Biochemist: What is the target, and where is its site?

Structural biologist: It is a bacterial DUF448 domain-containing protein, and the modelled site spans strands, loops and neighbouring helices. All structures and binding outcomes here are computed, not measured.

Biochemist: The target sequence is: MPNRSSKAGHIPQRTCVVCRKKSDKRKLMRFVLLDFEIVFDLNCDIKKRGYYVCDDNNCLQKLEKRVKKILRGRS

The starting binder, a nanobody numbered sequentially rather than by an antibody scheme, is: QVQLVESGGGSVQAGGSLRLSCAASGQTSSIISFGWFRQAPGKEREGVAALMTRGGLTYYADSVKGRFTVSLDNAKNTVYLQMNSLKPEDTALYYCAAGKHFGYNFEGEDNYDYWGQGTQVTVSA

Computed backbone of the complex, before any changes:
Amino acid sequence: MPNRSSKAGHIPQRTCVVCRKKSDKRKLMRFVLLDFEIVFDLNCDIKKRGYYVCDDNNCLQKLEKRVKKILRGRS
Amino acid sequence: QVQLVESGGGSVQAGGSLRLSCAASGQTSSIISFGWFRQAPGKEREGVAALMTRGGLTYYADSVKGRFTVSLDNAKNTVYLQMNSLKPEDTALYYCAAGKHFGYNFEGEDNYDYWGQGTQVTVSA
Repeated sequence: MPNRSSKAGHIPQRTCVVCRKKSDKRKLMRFVLLDFEIVFDLNCDIKKRGYYVCDDNNCLQKLEKRVKKILRGRS
Repeated sequence: QVQLVESGGGSVQAGGSLRLSCAASGQTSSIISFGWFRQAPGKEREGVAALMTRGGLTYYADSVKGRFTVSLDNAKNTVYLQMNSLKPEDTALYYCAAGKHFGYNFEGEDNYDYWGQGTQVTVSA
């Protein structure tokens, strides 16, 4: 039977861009990049690529620097 | 629809303290950020402080760092601005704002979807 076309009860996993820990998507804070700026979009209203970060102060304090490195490596 | 009501304004002597409150009501589950802005007579409105409802992320204008503290009581849907060591230049109409998104440009008014009517703070020398 189905070759994983759908899985009931599956909770998506996402990786924090700062600490690289994989966690339940709901335990992370979603943000998007708009004009190279971080915009938190916890309600998933913005149709852009989502990035994720722990809602932990250690990760959040490092987020801006980490994103700047990501943007430099991609441009 | 979200409504924001500020309170706690008043008159105080320089060096004094005030605590502003902003109670949010309505469809508040979509709010992820709160901001405090102020407008002194003859000046443009400026961002003072902001916070996200998760993660403890806060922002302060340089002119208020170390003197003002923004905080949130999730149970009451109420954000506070504790203002210590007040100076005459802090005299302004203070506005509460709330947003469904939060950008790192915390002073940008366009980041906020809902606004209160403001509460007056007057600091005398």

In the binder's CDR1, Ile32 rests against target Phe40 and Leu42. Is Ile32Asp likely to gain or lose affinity?

Structural biologist: Likely to lose it, and no reliable bound arrangement emerges. Burying a carboxylate against two hydrophobic side chains is probably costly.

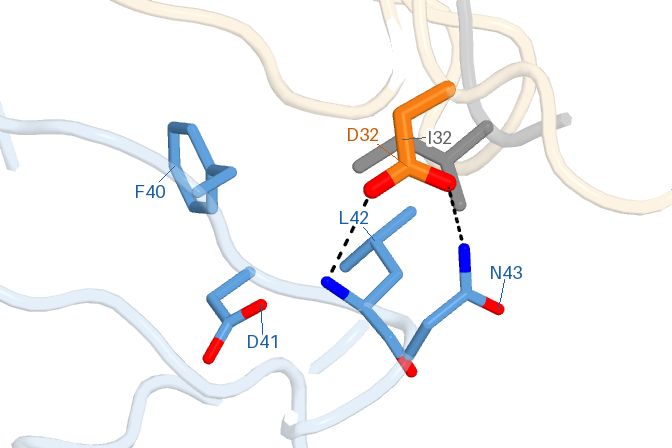
Ile32Asp near target Phe40 and Leu42, with the old side chain gray, the new one orange and target residues blue. Each close-up shows one of several predicted models, with close polar atoms joined by dashes; the text goes by what most predictions agree on, which may be fewer bonds.

Biochemist: Binder Ser30 hydrogen-bonds through its backbone to target Asn43, and Leu57 in CDR2 touches target Phe40. Does Ser30Gly+Leu57His bind more tightly or more loosely than the running best?

Structural biologist: Far more loosely, by prediction, with no dependable placement. Glycine may loosen the loop, or histidine may suit a nonpolar contact poorly, but this mutant cannot separate them.

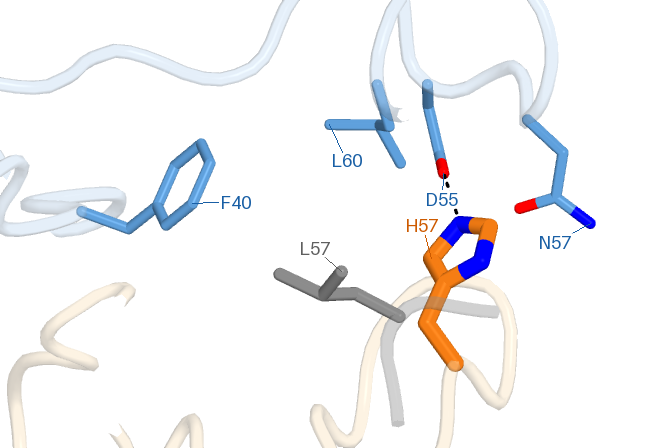
Leu57His with target Phe40, Asp55, Asn57 and Leu60.

Biochemist: In CDR3, Tyr104 lies against target Ile38, Phe40 and Glu64, with a backbone hydrogen bond to Ile38. Binder Tyr112 has no lasting contact. What is expected of Tyr104Phe+Tyr112Trp?

Structural biologist: Likely improved binding, so both changes enter the running best. Phe104 keeps those neighbours without the hydrogen bond, and Trp112 makes no consistent contact. The contacts don't explain the gain or assign it to either change.

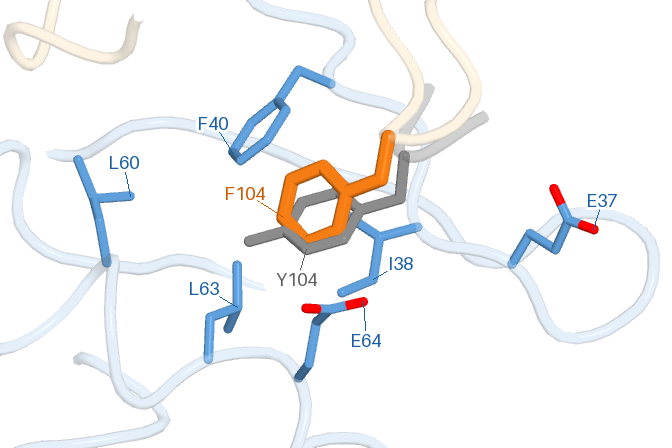
Tyr104Phe with target Ile38, Phe40 and Glu64.

Biochemist: Binder His101 hydrogen-bonds to target Asp41 and Asp45 and touches Ile46, while binder Gly103 grazes target Ile38. Does His101Val+Gly103Leu gain or lose affinity?

Structural biologist: It likely loses affinity. Both new side chains meet target Val39, but valine cannot replace histidine's hydrogen bonds to the aspartates. That is a plausible cost, though Leu103 may contribute.

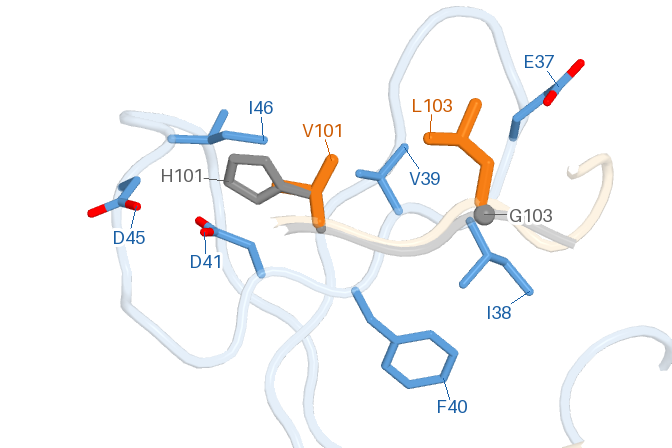
His101Val+Gly103Leu with target Val39, Asp41, Asp45 and Ile46.

Biochemist: In CDR2, Arg54 lies against target Met29 and forms a salt bridge with target Asp55. Binder Gly55 skims both, plus target Leu60. Is Arg54Gln+Gly55Tyr tighter or looser?

Structural biologist: Much looser, the prediction says, with no convincing complex. Glutamine removes the positive charge, and tyrosine may crowd a close approach. Either could be responsible.

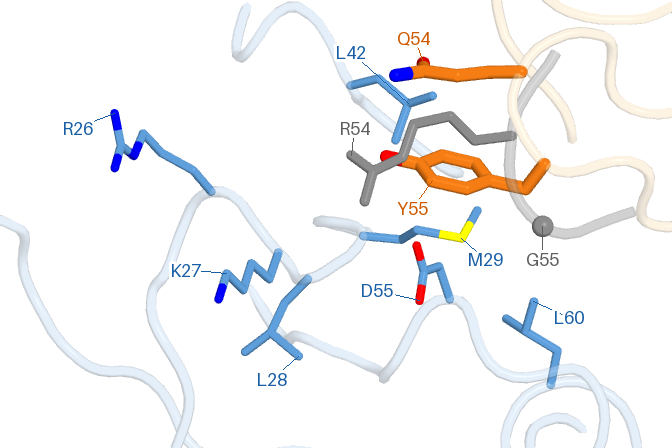
Arg54Gln+Gly55Tyr with target Met29, Asp55 and Leu60.

Biochemist: Binder Met52 nestles against target Met29 and Phe40. Give me the expected outcome of Met52Ser.

Structural biologist: Binding is likely to be severely impaired, and the binder's position becomes uncertain. Short, polar serine probably leaves this hydrophobic patch uncovered.

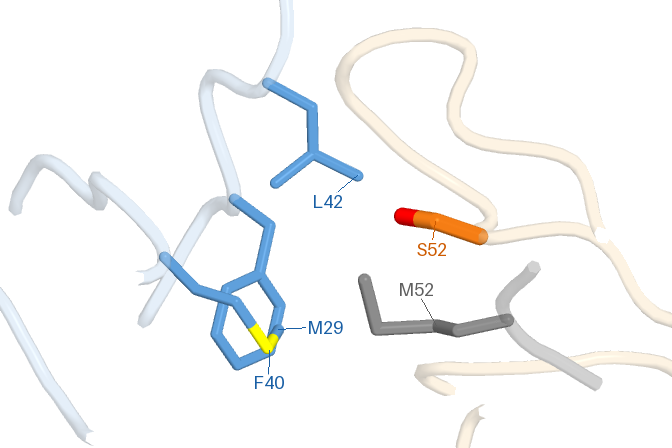
Met52Ser with target Met29, Phe40 and Leu42.

Biochemist: Binder Phe102 packs against target Phe40, and their backbones share a hydrogen bond. Does affinity rise or fall with Phe102Leu?

Structural biologist: It likely falls. The backbone bond survives but the packing goes, suggesting that leucine cannot replace the ring's broad surface.

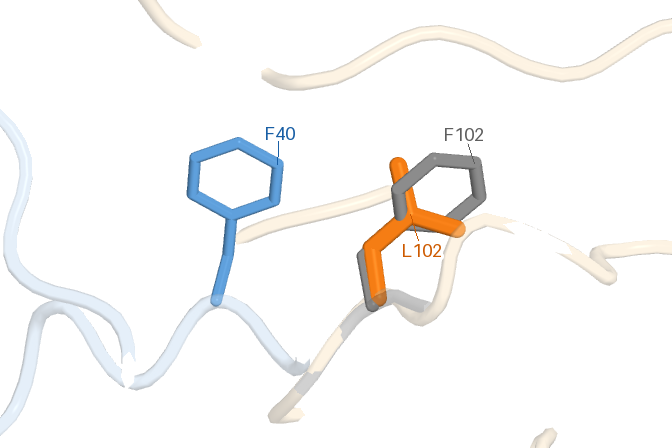
Phe102Leu with target Phe40.

Biochemist: Back at binder Met52, beside target Met29 and Phe40, does Met52Ala bind more tightly or more loosely?

Structural biologist: Far more loosely in the model, with no settled placement. Alanine is nonpolar yet fares like serine, so methionine's reach and bulk probably matter.

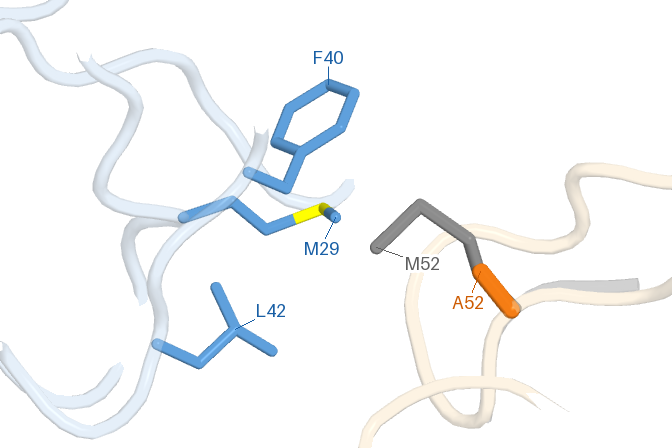
Met52Ala with target Met29, Phe40 and Leu42.

Biochemist: Binder Gly55 only brushes target Met29, Asp55 and Leu60. What is the forecast for Gly55Asp?

Structural biologist: Likely greatly impaired binding. The new aspartate presses against the target's own Asp55, so repulsion between like charges is plausible, perhaps along with crowding.

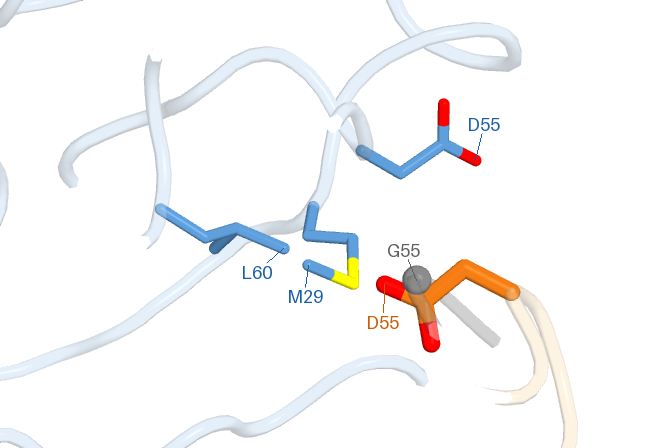
Gly55Asp with target Met29, Asp55 and Leu60.

Biochemist: Binder Arg54 contacts target Met29 and pairs with target Asp55. Assess whether Arg54Asp gains or loses affinity.

Structural biologist: A large loss is likely, and the binder cannot be placed reliably. Reversing the charge presumably turns attraction into repulsion, while the shorter side chain offers less packing.

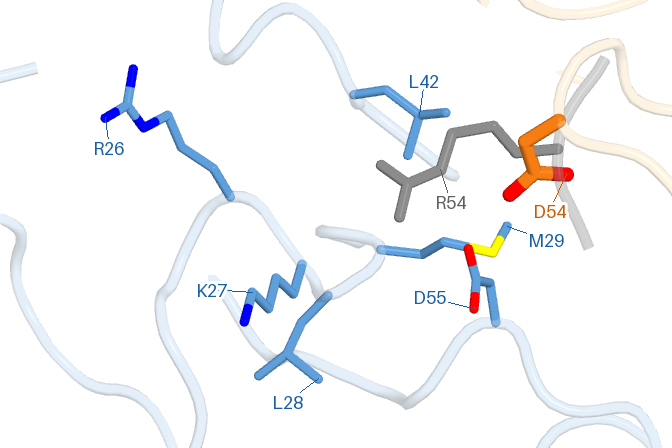
Arg54Asp laid onto the earlier design's pose, with target Met29 and Asp55.

Biochemist: Binder Ile32 covers target Phe40 and Leu42, and binder Gly55 sits just within reach of target Met29, Asp55 and Leu60. Does Ile32Arg+Gly55Asn tighten or loosen binding?

Structural biologist: It is predicted to loosen it greatly, leaving no trustworthy arrangement. Charge on the hydrophobic patch or bulk in glycine's place could each be the cause.

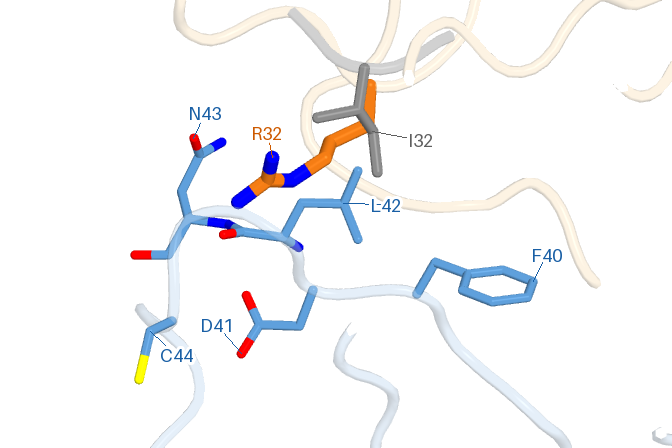
Ile32Arg laid onto the earlier design's pose, with target Phe40 and Leu42.

Biochemist: Binder Phe104 touches target Ile38, Phe40 and Glu64. What is expected of the reversal Phe104Tyr?

Structural biologist: Likely comparable binding, so Phe104 stays. Tyrosine has the same neighbours, and its hydroxyl seems unimportant. That points to binder Trp112 for the earlier gain, though no contact explains why.

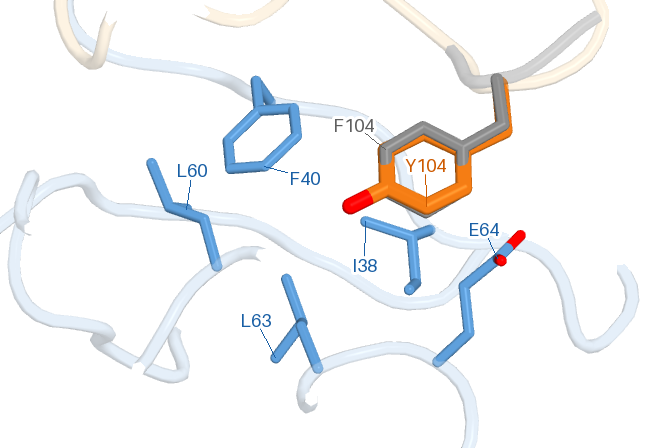
Phe104Tyr with target Ile38, Phe40 and Glu64.

Biochemist: Binder Gly103 scarcely reaches target Ile38. Is Gly103Thr likely to gain or lose affinity?

Structural biologist: Likely to gain, and it joins the running best. Threonine packs against target Val39, probably adding surface that glycine lacks. Its branched side chain also tends to suit an extended backbone.

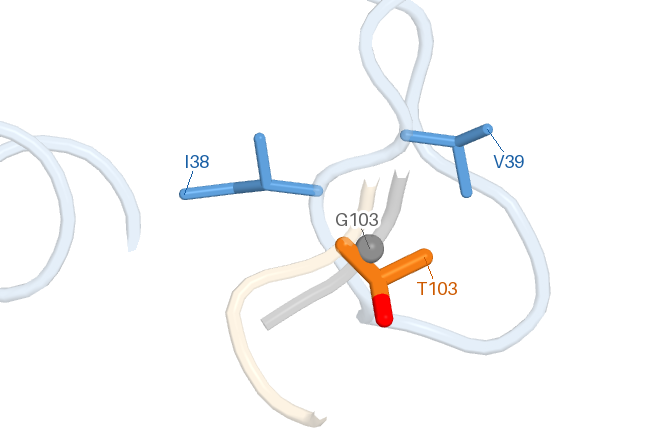
Gly103Thr with target Ile38 and Val39.

Biochemist: With binder Ile32 still against target Phe40 and Leu42, is Ile32His tighter or looser?

Structural biologist: Looser, as modelled. Histidine keeps target Leu42 and adds a hydrogen bond to target Asn43, but loses Phe40. The polar bond apparently does not repay the lost hydrophobic contact.

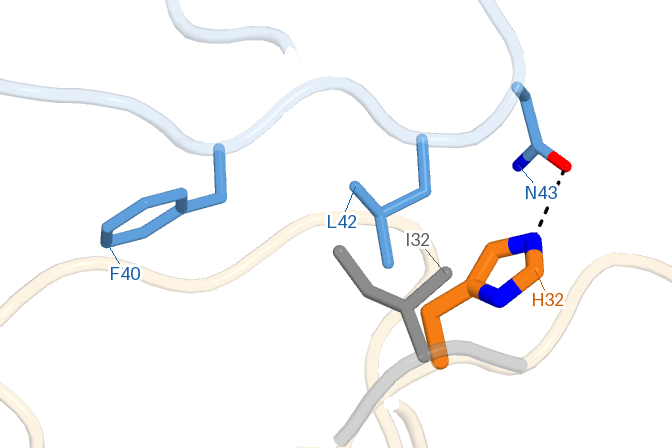
Ile32His with target Phe40, Leu42 and Asn43.

Biochemist: Binder Phe102 meets target Phe40 through packing and a backbone hydrogen bond. How should Phe102Tyr fare?

Structural biologist: Binding is likely impaired. Both interactions persist, so the contacts don't explain it. The added hydroxyl may be awkward to accommodate.

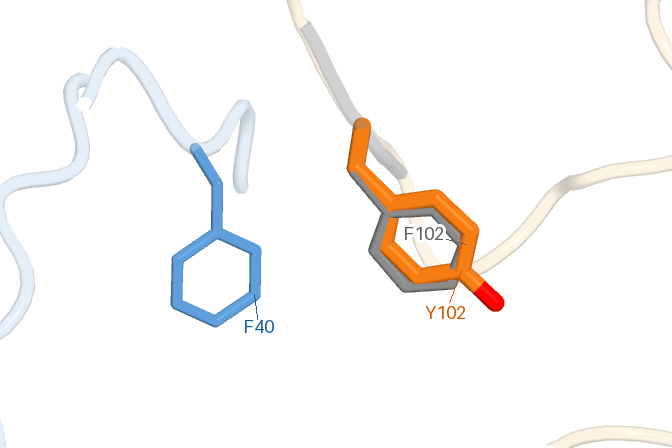
Phe102Tyr with target Phe40.

Biochemist: Binder Phe104 now touches target Ile38, Phe40, Leu63 and Glu64. Does Phe104Ile gain or lose affinity?

Structural biologist: Likely neither, so Phe104 remains. Isoleucine keeps only target Phe40 and Glu64, while binder Thr103 trades its packing against target Val39 for a hydrogen bond to the backbone of Ile38. A ring seems dispensable here, perhaps because the loop adjusts.

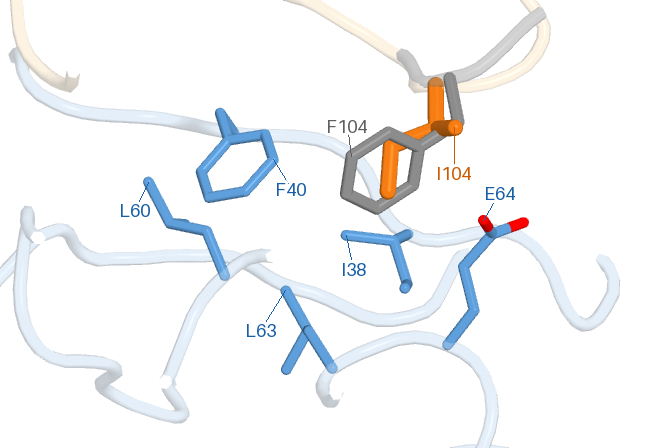
Phe104Ile with target Ile38, Phe40, Leu63 and Glu64.

Biochemist: Binder Leu57 now leans on target Leu60. Does Leu57Trp bind more tightly or more loosely?

Structural biologist: More loosely, by prediction. Tryptophan reaches target Gln61 as well as Leu60, so lost contact isn't the explanation. Its large ring may fit poorly against this helix.

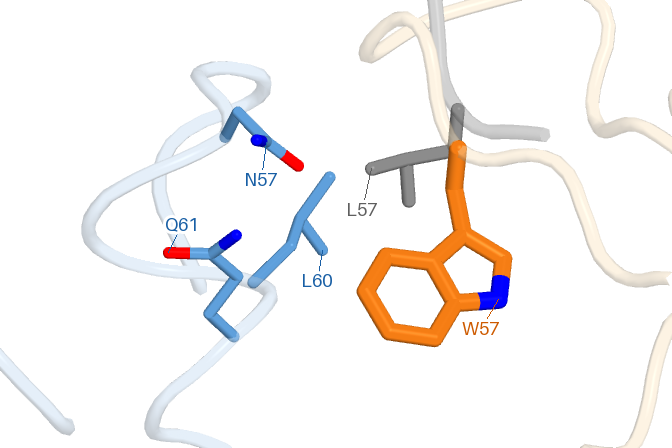
Leu57Trp with target Asn57, Leu60 and Gln61.

Biochemist: Gly56 in CDR2 has no persistent contact with the target. What is the expected outcome of Gly56Ser?

Structural biologist: Likely improved binding, and the change is carried forward. Serine hydrogen-bonds to target Asn57, and binder Leu57 gains contact with target Gln61. The small polar side chain probably helps seat the loop against the helix.

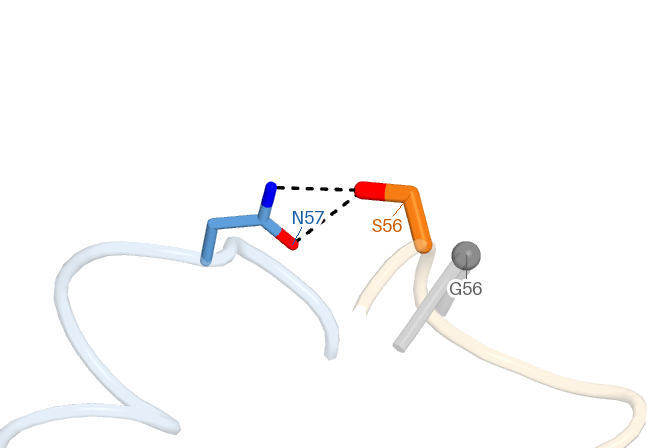
Gly56Ser with target Asn57.

Biochemist: The backbone of binder Ser30 bonds to target Asn43. Does Ser30Phe raise or lower affinity?

Structural biologist: Predicted affinity holds, so Ser30 stays. Phenylalanine keeps the bond, presumably because it needs only the backbone.

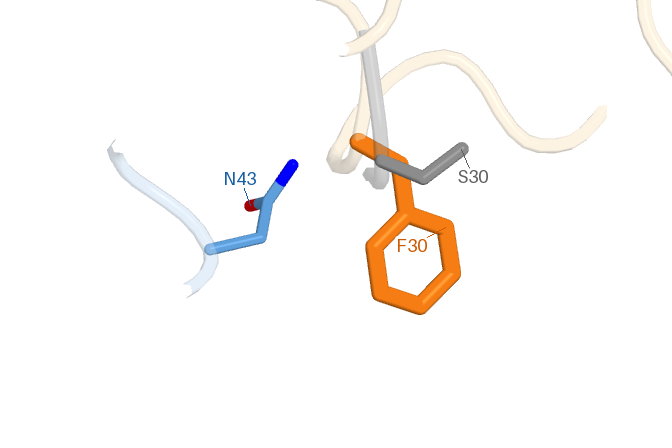
Ser30Phe with target Asn43.

Biochemist: Which design is best overall?

Structural biologist: The one carrying Gly56Ser+Gly103Thr+Tyr104Phe+Tyr112Trp. It is predicted to bind far better than the start, with a confidently modelled interface.

Its sequence is: QVQLVESGGGSVQAGGSLRLSCAASGQTSSIISFGWFRQAPGKEREGVAALMTRGSLTYYADSVKGRFTVSLDNAKNTVYLQMNSLKPEDTALYYCAAGKHFTFNFEGEDNWDYWGQGTQVTVSA

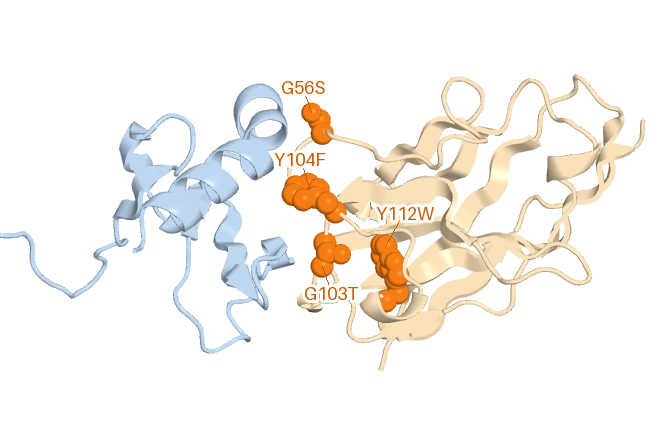
The final complex, with the target pale blue, the binder pale orange and the changed side chains as orange spheres.

Biochemist: So what does this target want from a binder?

Structural biologist: The predictions favor hydrophobic cover around target Phe40, Met29 and Leu42, supplied by the binder's branched Ile32, long Met52 and aromatic Phe102. Around that core they favor matched polar partners: binder Arg54 for target Asp55 and, less certainly, binder His101 for target Asp41 and Asp45. Small additions help where they find a partner, with binder Ser56 reaching target Asn57 and binder Thr103 reaching target Val39.

On the binder, position 104 accepts phenylalanine, tyrosine or isoleucine, position 30 accepts serine or phenylalanine, and Trp112 seems worth keeping. The predictions argue against charged or polar residues at 32, shrinking Met52, acids at 54 or 55, leucine or tyrosine at 102, and tryptophan at 57. Position 55 looks safest as glycine.